# A nanobody against the EF1B exchange domain of Dictyostelium

A methionine, long, flexible and sulfur-bearing, lies in a strand near the end of the target's chain, among residues both acidic and hydrophobic. The target is the guanine nucleotide exchange domain of a Dictyostelium translation elongation factor EF1B beta/delta subunit, and the binder is a 120-residue nanobody. Every structure and effect described here is computed, and none is measured.

Target sequence: MHKTSVIFLISPATEETNIQDVEKNIKNIKMDGLTWGEFRKEPLTGKLSRLRALAVVDNKTSVDDLEEKINNMDLVQSVDIEAMSEI

Starting nanobody: EVQLVESGGGLVQAGGSLRLSCAASGFTFSKQMMTWYRQAPGKEREWVAAIAGNGRTSYADSVKGRFTISRDNSKNTVYLQMNSLKPEDTAVYYCNVPLNVLSLDADSYWGQGTQVTVSS

Numbering runs sequentially along each chain and follows no antibody scheme. Substitutions are always in the binder, and each candidate is built on and compared with the best design so far.

## The loops along the target's C-terminal strand

Q: What does Met33Ala/Ala52Leu/Leu102Gly do to the starting design?

A: It comes out behind in the prediction, with no reliable bound arrangement. Originally, Met33 in CDR1 lies against target Ile81, Glu82 and Ala83, Ala52 in CDR2 grazes target Met84, and Leu102 in CDR3 rests on target Ile87. Lost hydrophobic surface or added bulk could be responsible, but the three cannot be separated.

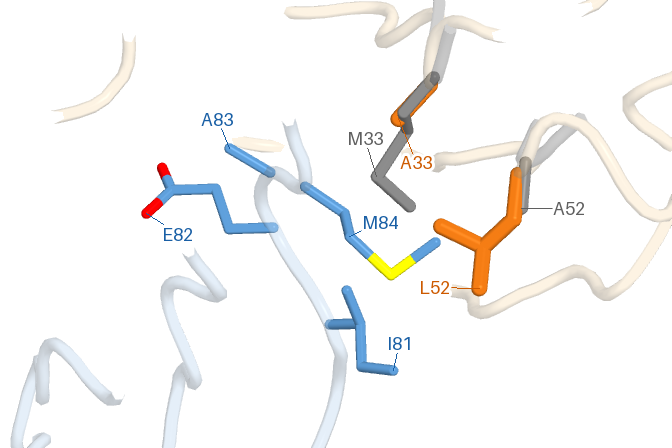
Met33Ala and Ala52Leu beside target Ile81, Glu82, Ala83 and Met84, with old side chains in gray, new ones in orange and target residues in blue. Dashes in these pictures mark polar contacts in a single prediction; the text follows the consensus of the predictions, so the two can differ.

Q: How does Lys31Ile fare in CDR1?

A: It is predicted to be harmful, and the pose becomes uncertain. Lys31 only brushes target Glu86, but a positive charge may suit that acidic neighbor better than a branched hydrocarbon does.

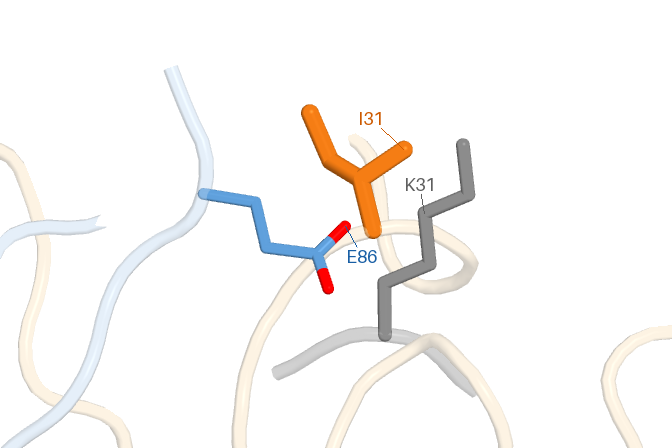
Lys31Ile near target Glu86.

Q: And Ser103Gly in CDR3?

A: This candidate is predicted to diminish binding and yields no dependable pose. Ser103 hardly reaches target Ile7 and Leu54, so the contacts explain little. Glycine may loosen the loop.

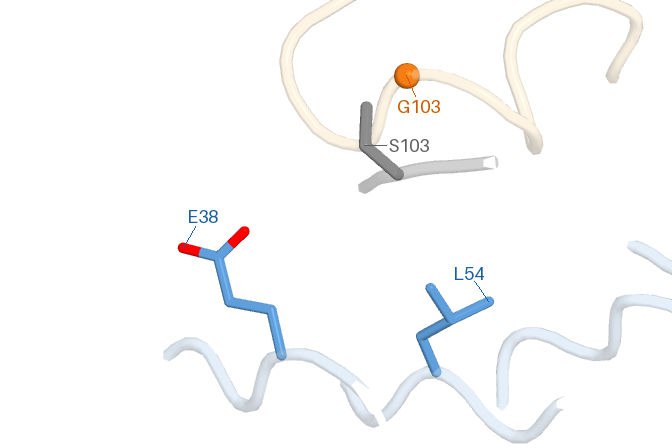
Ser103Gly with target Glu38 and Leu54.

Q: What follows from Val101Arg, also in CDR3?

A: It is predicted to be harmless, though no improvement. Valine packs against target Ser5, Ile7 and Ser85 and makes backbone hydrogen bonds to both serines. Arginine retains only the bond to Ser5, and the contacts do not show why that costs so little. Valine stays.

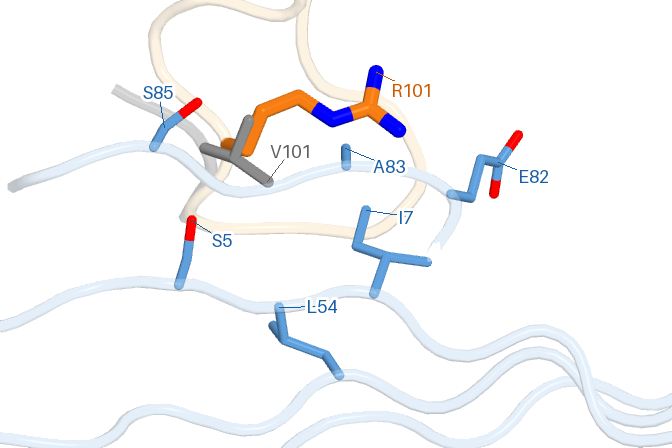
Val101Arg among target Ser5, Ile7, Leu54, Glu82, Ala83 and Ser85.

Q: What about Leu102Pro next door?

A: The prediction is about level. Proline leans on target Leu54 where leucine met target Ile87, and binder Val101 loses its backbone bond to target Ser5. One hydrophobic contact may stand in for another. Leucine is retained.

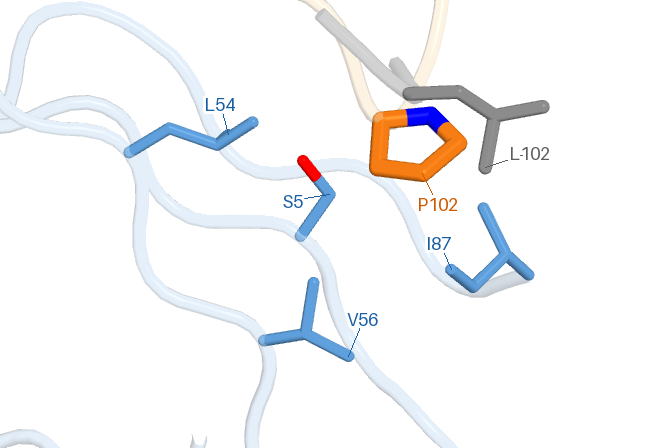
Leu102Pro with target Ser5, Leu54, Val56 and Ile87.

Q: Back in CDR1, what is the effect of Gln32His?

A: It is predicted to boost binding and is carried forward. Glutamine merely skims target Met84, Ser85 and Glu86, whereas histidine packs against Ser85 and hydrogen-bonds to it. A flat polar ring, with fewer ways to bend, plausibly suits this small hydroxyl-bearing residue.

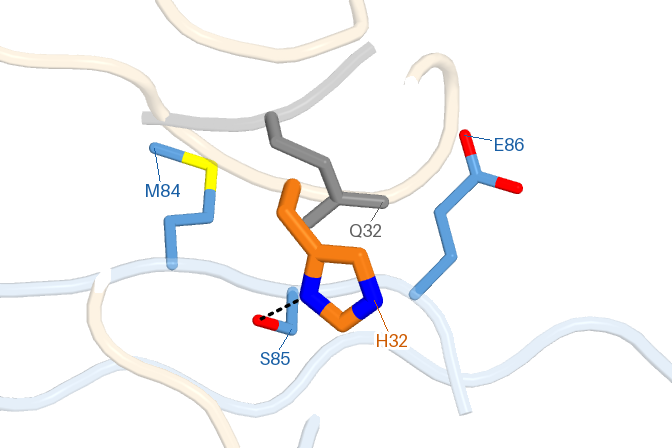
Gln32His beside target Met84, Ser85 and Glu86.

Q: How does Lys31Arg/Met33Ala/Val101Pro compare?

A: It comes out far behind in the prediction, without a credible pose. In the best design so far, binder Lys31 and Met33 pair backbone to backbone with target Glu86 and Met84, while Val101 bonds to target Ser5 and packs on Ile7, Ala83 and Ser85. Alanine removes most of a packing side chain, and proline cannot donate a backbone hydrogen bond. Either could matter, but neither is isolated.

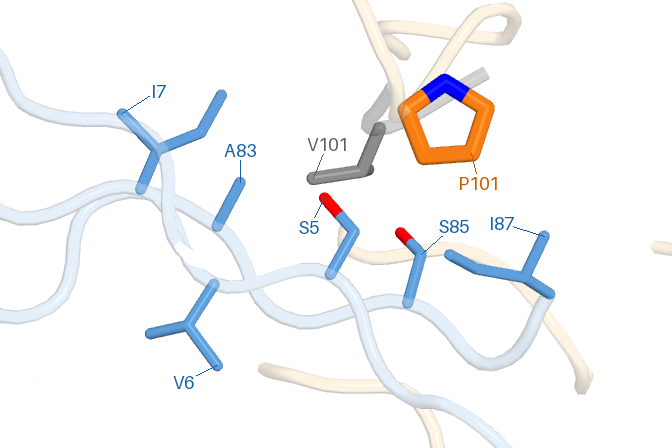
Val101Pro among target Ser5, Val6, Ile7, Ala83, Ser85 and Ile87.

## Charged partners and the surface around Met84

Q: What happens with Asp105Asn in CDR3?

A: It is predicted to be very harmful, leaving no trustworthy pose. Aspartate forms a salt bridge with target Arg40. Asparagine has nearly the same shape without the charge, which suggests that the charge pair anchors this loop.

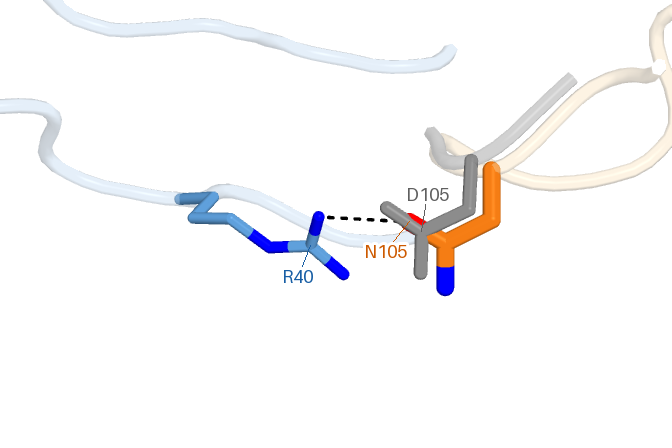
Asp105Asn opposite target Arg40.

Q: Where does Gly53Pro in CDR2 leave the design?

A: It comes out ahead in the prediction and joins the best design so far. Glycine has no consistent target contact, while proline settles against target Met84 and Glu86. Its ring supplies a compact nonpolar surface and may also stiffen the loop.

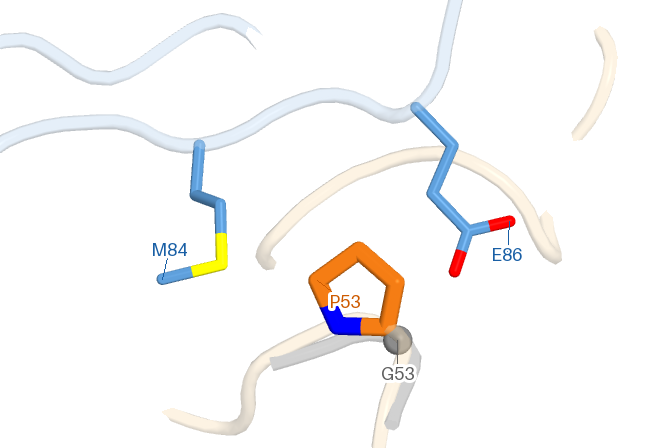
Gly53Pro next to target Met84 and Glu86.

Q: And Pro98Lys in CDR3?

A: This substitution is predicted to be helpful and is kept. Proline touches only target Ala83, and lysine extends the packing to target Glu82. A positive charge near that acid may contribute, although no salt bridge appears.

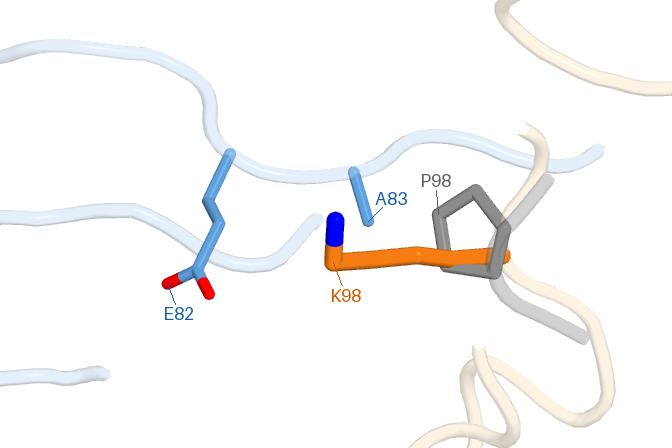
Pro98Lys with target Glu82 and Ala83.

Q: What does Met33Trp do in CDR1?

A: It is predicted to diminish binding sharply. Methionine lies along target Ile81 through Met84. Tryptophan touches only those two ends and loses the backbone pairing with Met84.

The nanobody shifts, and its Lys31 and His32 lose their bonds to target Glu86 and Ser85. New framework contacts, from Tyr37 to target Glu82 and from Trp47 to target Leu9 and Asp80, do not compensate. The rigid double ring seems too large to let CDR1 lie along the strand.

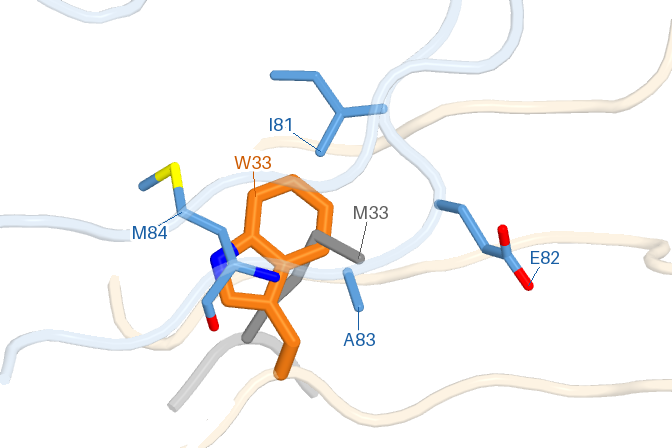
Met33Trp against target Ile81, Glu82, Ala83 and Met84.

Q: How does Pro53Phe fare?

A: The candidate comes out behind in the prediction. Phenylalanine keeps proline's contacts with target Met84 and Glu86 and adds Thr4 and Ser85, so touching more of the target is not enough. With proline ahead of both glycine and phenylalanine, its compactness or backbone restraint may be what counts.

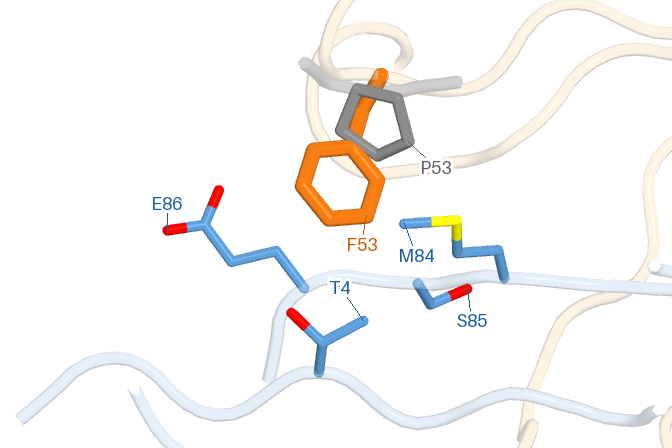
Pro53Phe with target Thr4, Met84, Ser85 and Glu86.

## The strands around Ile7 and Leu54, and their surroundings

Q: What comes of Ala106Ile in CDR3?

A: It is predicted to be harmless but brings no gain, so alanine remains. Isoleucine packs against target Ile7, which alanine scarcely reaches, while binder Met33 loses touch with target Ile81. The two effects may cancel.

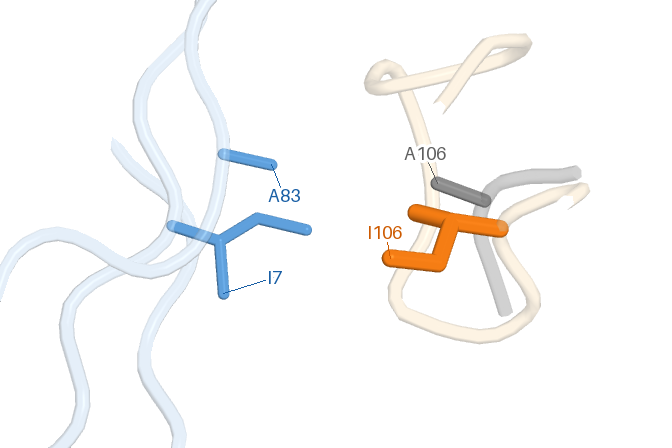
Ala106Ile near target Ile7 and Ala83.

Q: What about Leu104Phe in the same loop?

A: It is predicted to be harmful. Both side chains contact target Ile7, Glu38, Phe39, Arg40, Arg52, Ala53 and Leu54, so the partners do not explain the difference. A flat ring may fit this patch less comfortably than a branched aliphatic group.

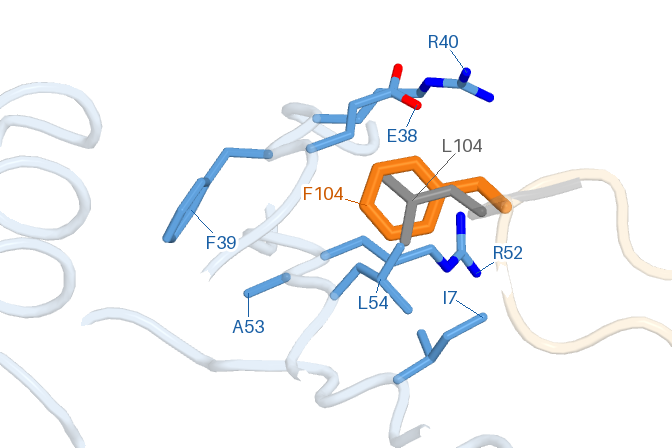
Leu104Phe among target Ile7, Glu38, Phe39, Arg40, Arg52, Ala53 and Leu54.

Q: What does Lys31Arg do by itself?

A: The prediction is essentially unchanged, and the candidate is not adopted. Arginine preserves lysine's packing and backbone pairing with target Glu86, along with the positive charge. This points toward the other two substitutions as the trouble in Lys31Arg/Met33Ala/Val101Pro.

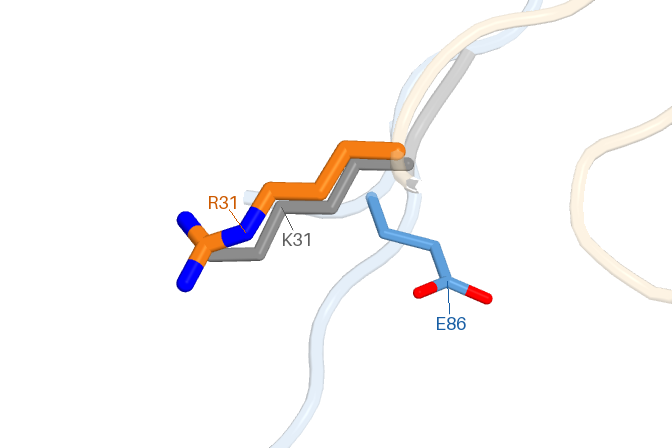
Lys31Arg beside target Glu86.

Q: And Leu104Tyr?

A: It comes out far behind in the prediction. Tyrosine gains a backbone hydrogen bond to target Arg52 but gives up leucine's contacts with Ile7, Phe39 and Ala53. Binder Val101 also loses its bond to target Ser5. As with phenylalanine, the ring seems a poor fit, and the hydroxyl may make it harder still to accommodate.

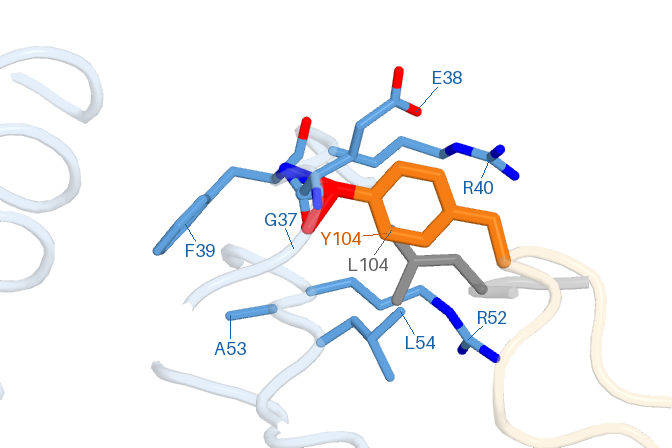
Leu104Tyr with target Gly37, Glu38, Phe39, Arg40, Arg52, Ala53 and Leu54.

Q: What is the result of Lys31Arg/Arg56Lys/Leu104Ile?

A: The combination is predicted to boost binding, and all three are carried forward. Binder Arg31 keeps the contacts with target Glu86. In CDR2, Lys56 preserves the salt bridges to the target's helical Asp64 and Glu67 and adds packing on Asp64.

Binder Ile104 releases target Ile7, Phe39 and Arg40, keeps Glu38, Arg52, Ala53 and Leu54, and gains a backbone bond to Arg52. Binder Val101 trades its bond to target Ser5 for packing on Val6. Since Lys31Arg alone is neutral, the gain probably involves one or both of the others.

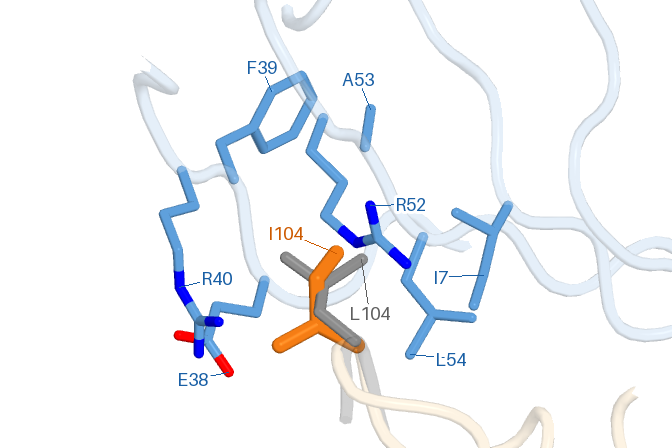
Leu104Ile among target Ile7, Glu38, Phe39, Arg40, Arg52, Ala53 and Leu54.

Q: How does Ile104Val compare?

A: It is predicted to diminish binding. Valine keeps isoleucine's contacts and adds target Arg40, while binder Val101 regains its bond to target Ser5. However, Val101 leaves target Val6, Leu102 leaves target Ile87, and Lys56 loses its salt bridge to target Glu67. A side chain one carbon shorter may seat the whole nanobody differently.

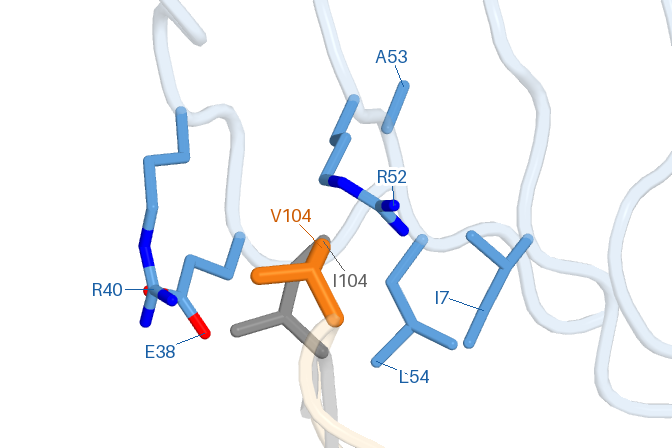
Ile104Val with target Ile7, Glu38, Arg40, Arg52, Ala53 and Leu54.

## The whole interface

The best design overall carries Lys31Arg/Gln32His/Gly53Pro/Arg56Lys/Pro98Lys/Leu104Ile. It comes out far ahead of the starting design in the prediction, and its interface is modelled with confidence.

Final nanobody: EVQLVESGGGLVQAGGSLRLSCAASGFTFSRHMMTWYRQAPGKEREWVAAIAPNGKTSYADSVKGRFTISRDNSKNTVYLQMNSLKPEDTAVYYCNVKLNVLSIDADSYWGQGTQVTVSS

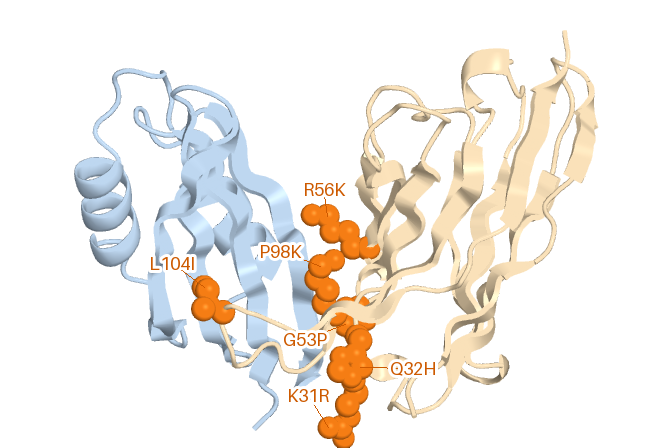
The whole final complex, with the target in pale blue, the binder in pale orange and side chains that differ from the start as orange spheres.

Along target Ile81 to Glu86, the predictions favor a CDR1 that pairs with the strand's backbone, with lysine or arginine at binder position 31, histidine at 32 and flexible methionine at 33. They also favor compact Pro53 against target Met84 and Lys98 beside target Glu82.

On the neighboring strands, they favor a medium-sized aliphatic residue at binder position 104 against target Leu54, with isoleucine in the best design. Binder Val101 and Leu102 add packing but each tolerates a quite different replacement. Opposite charges complete the interface, with binder Asp105 facing target Arg40 and a positive residue at binder position 56 facing target Asp64 and Glu67.

The predictions argue against aromatic rings at binder positions 33, 53 and 104, isoleucine at 31, glycine at 103, shortening 104 to valine, and removing the charge at 105.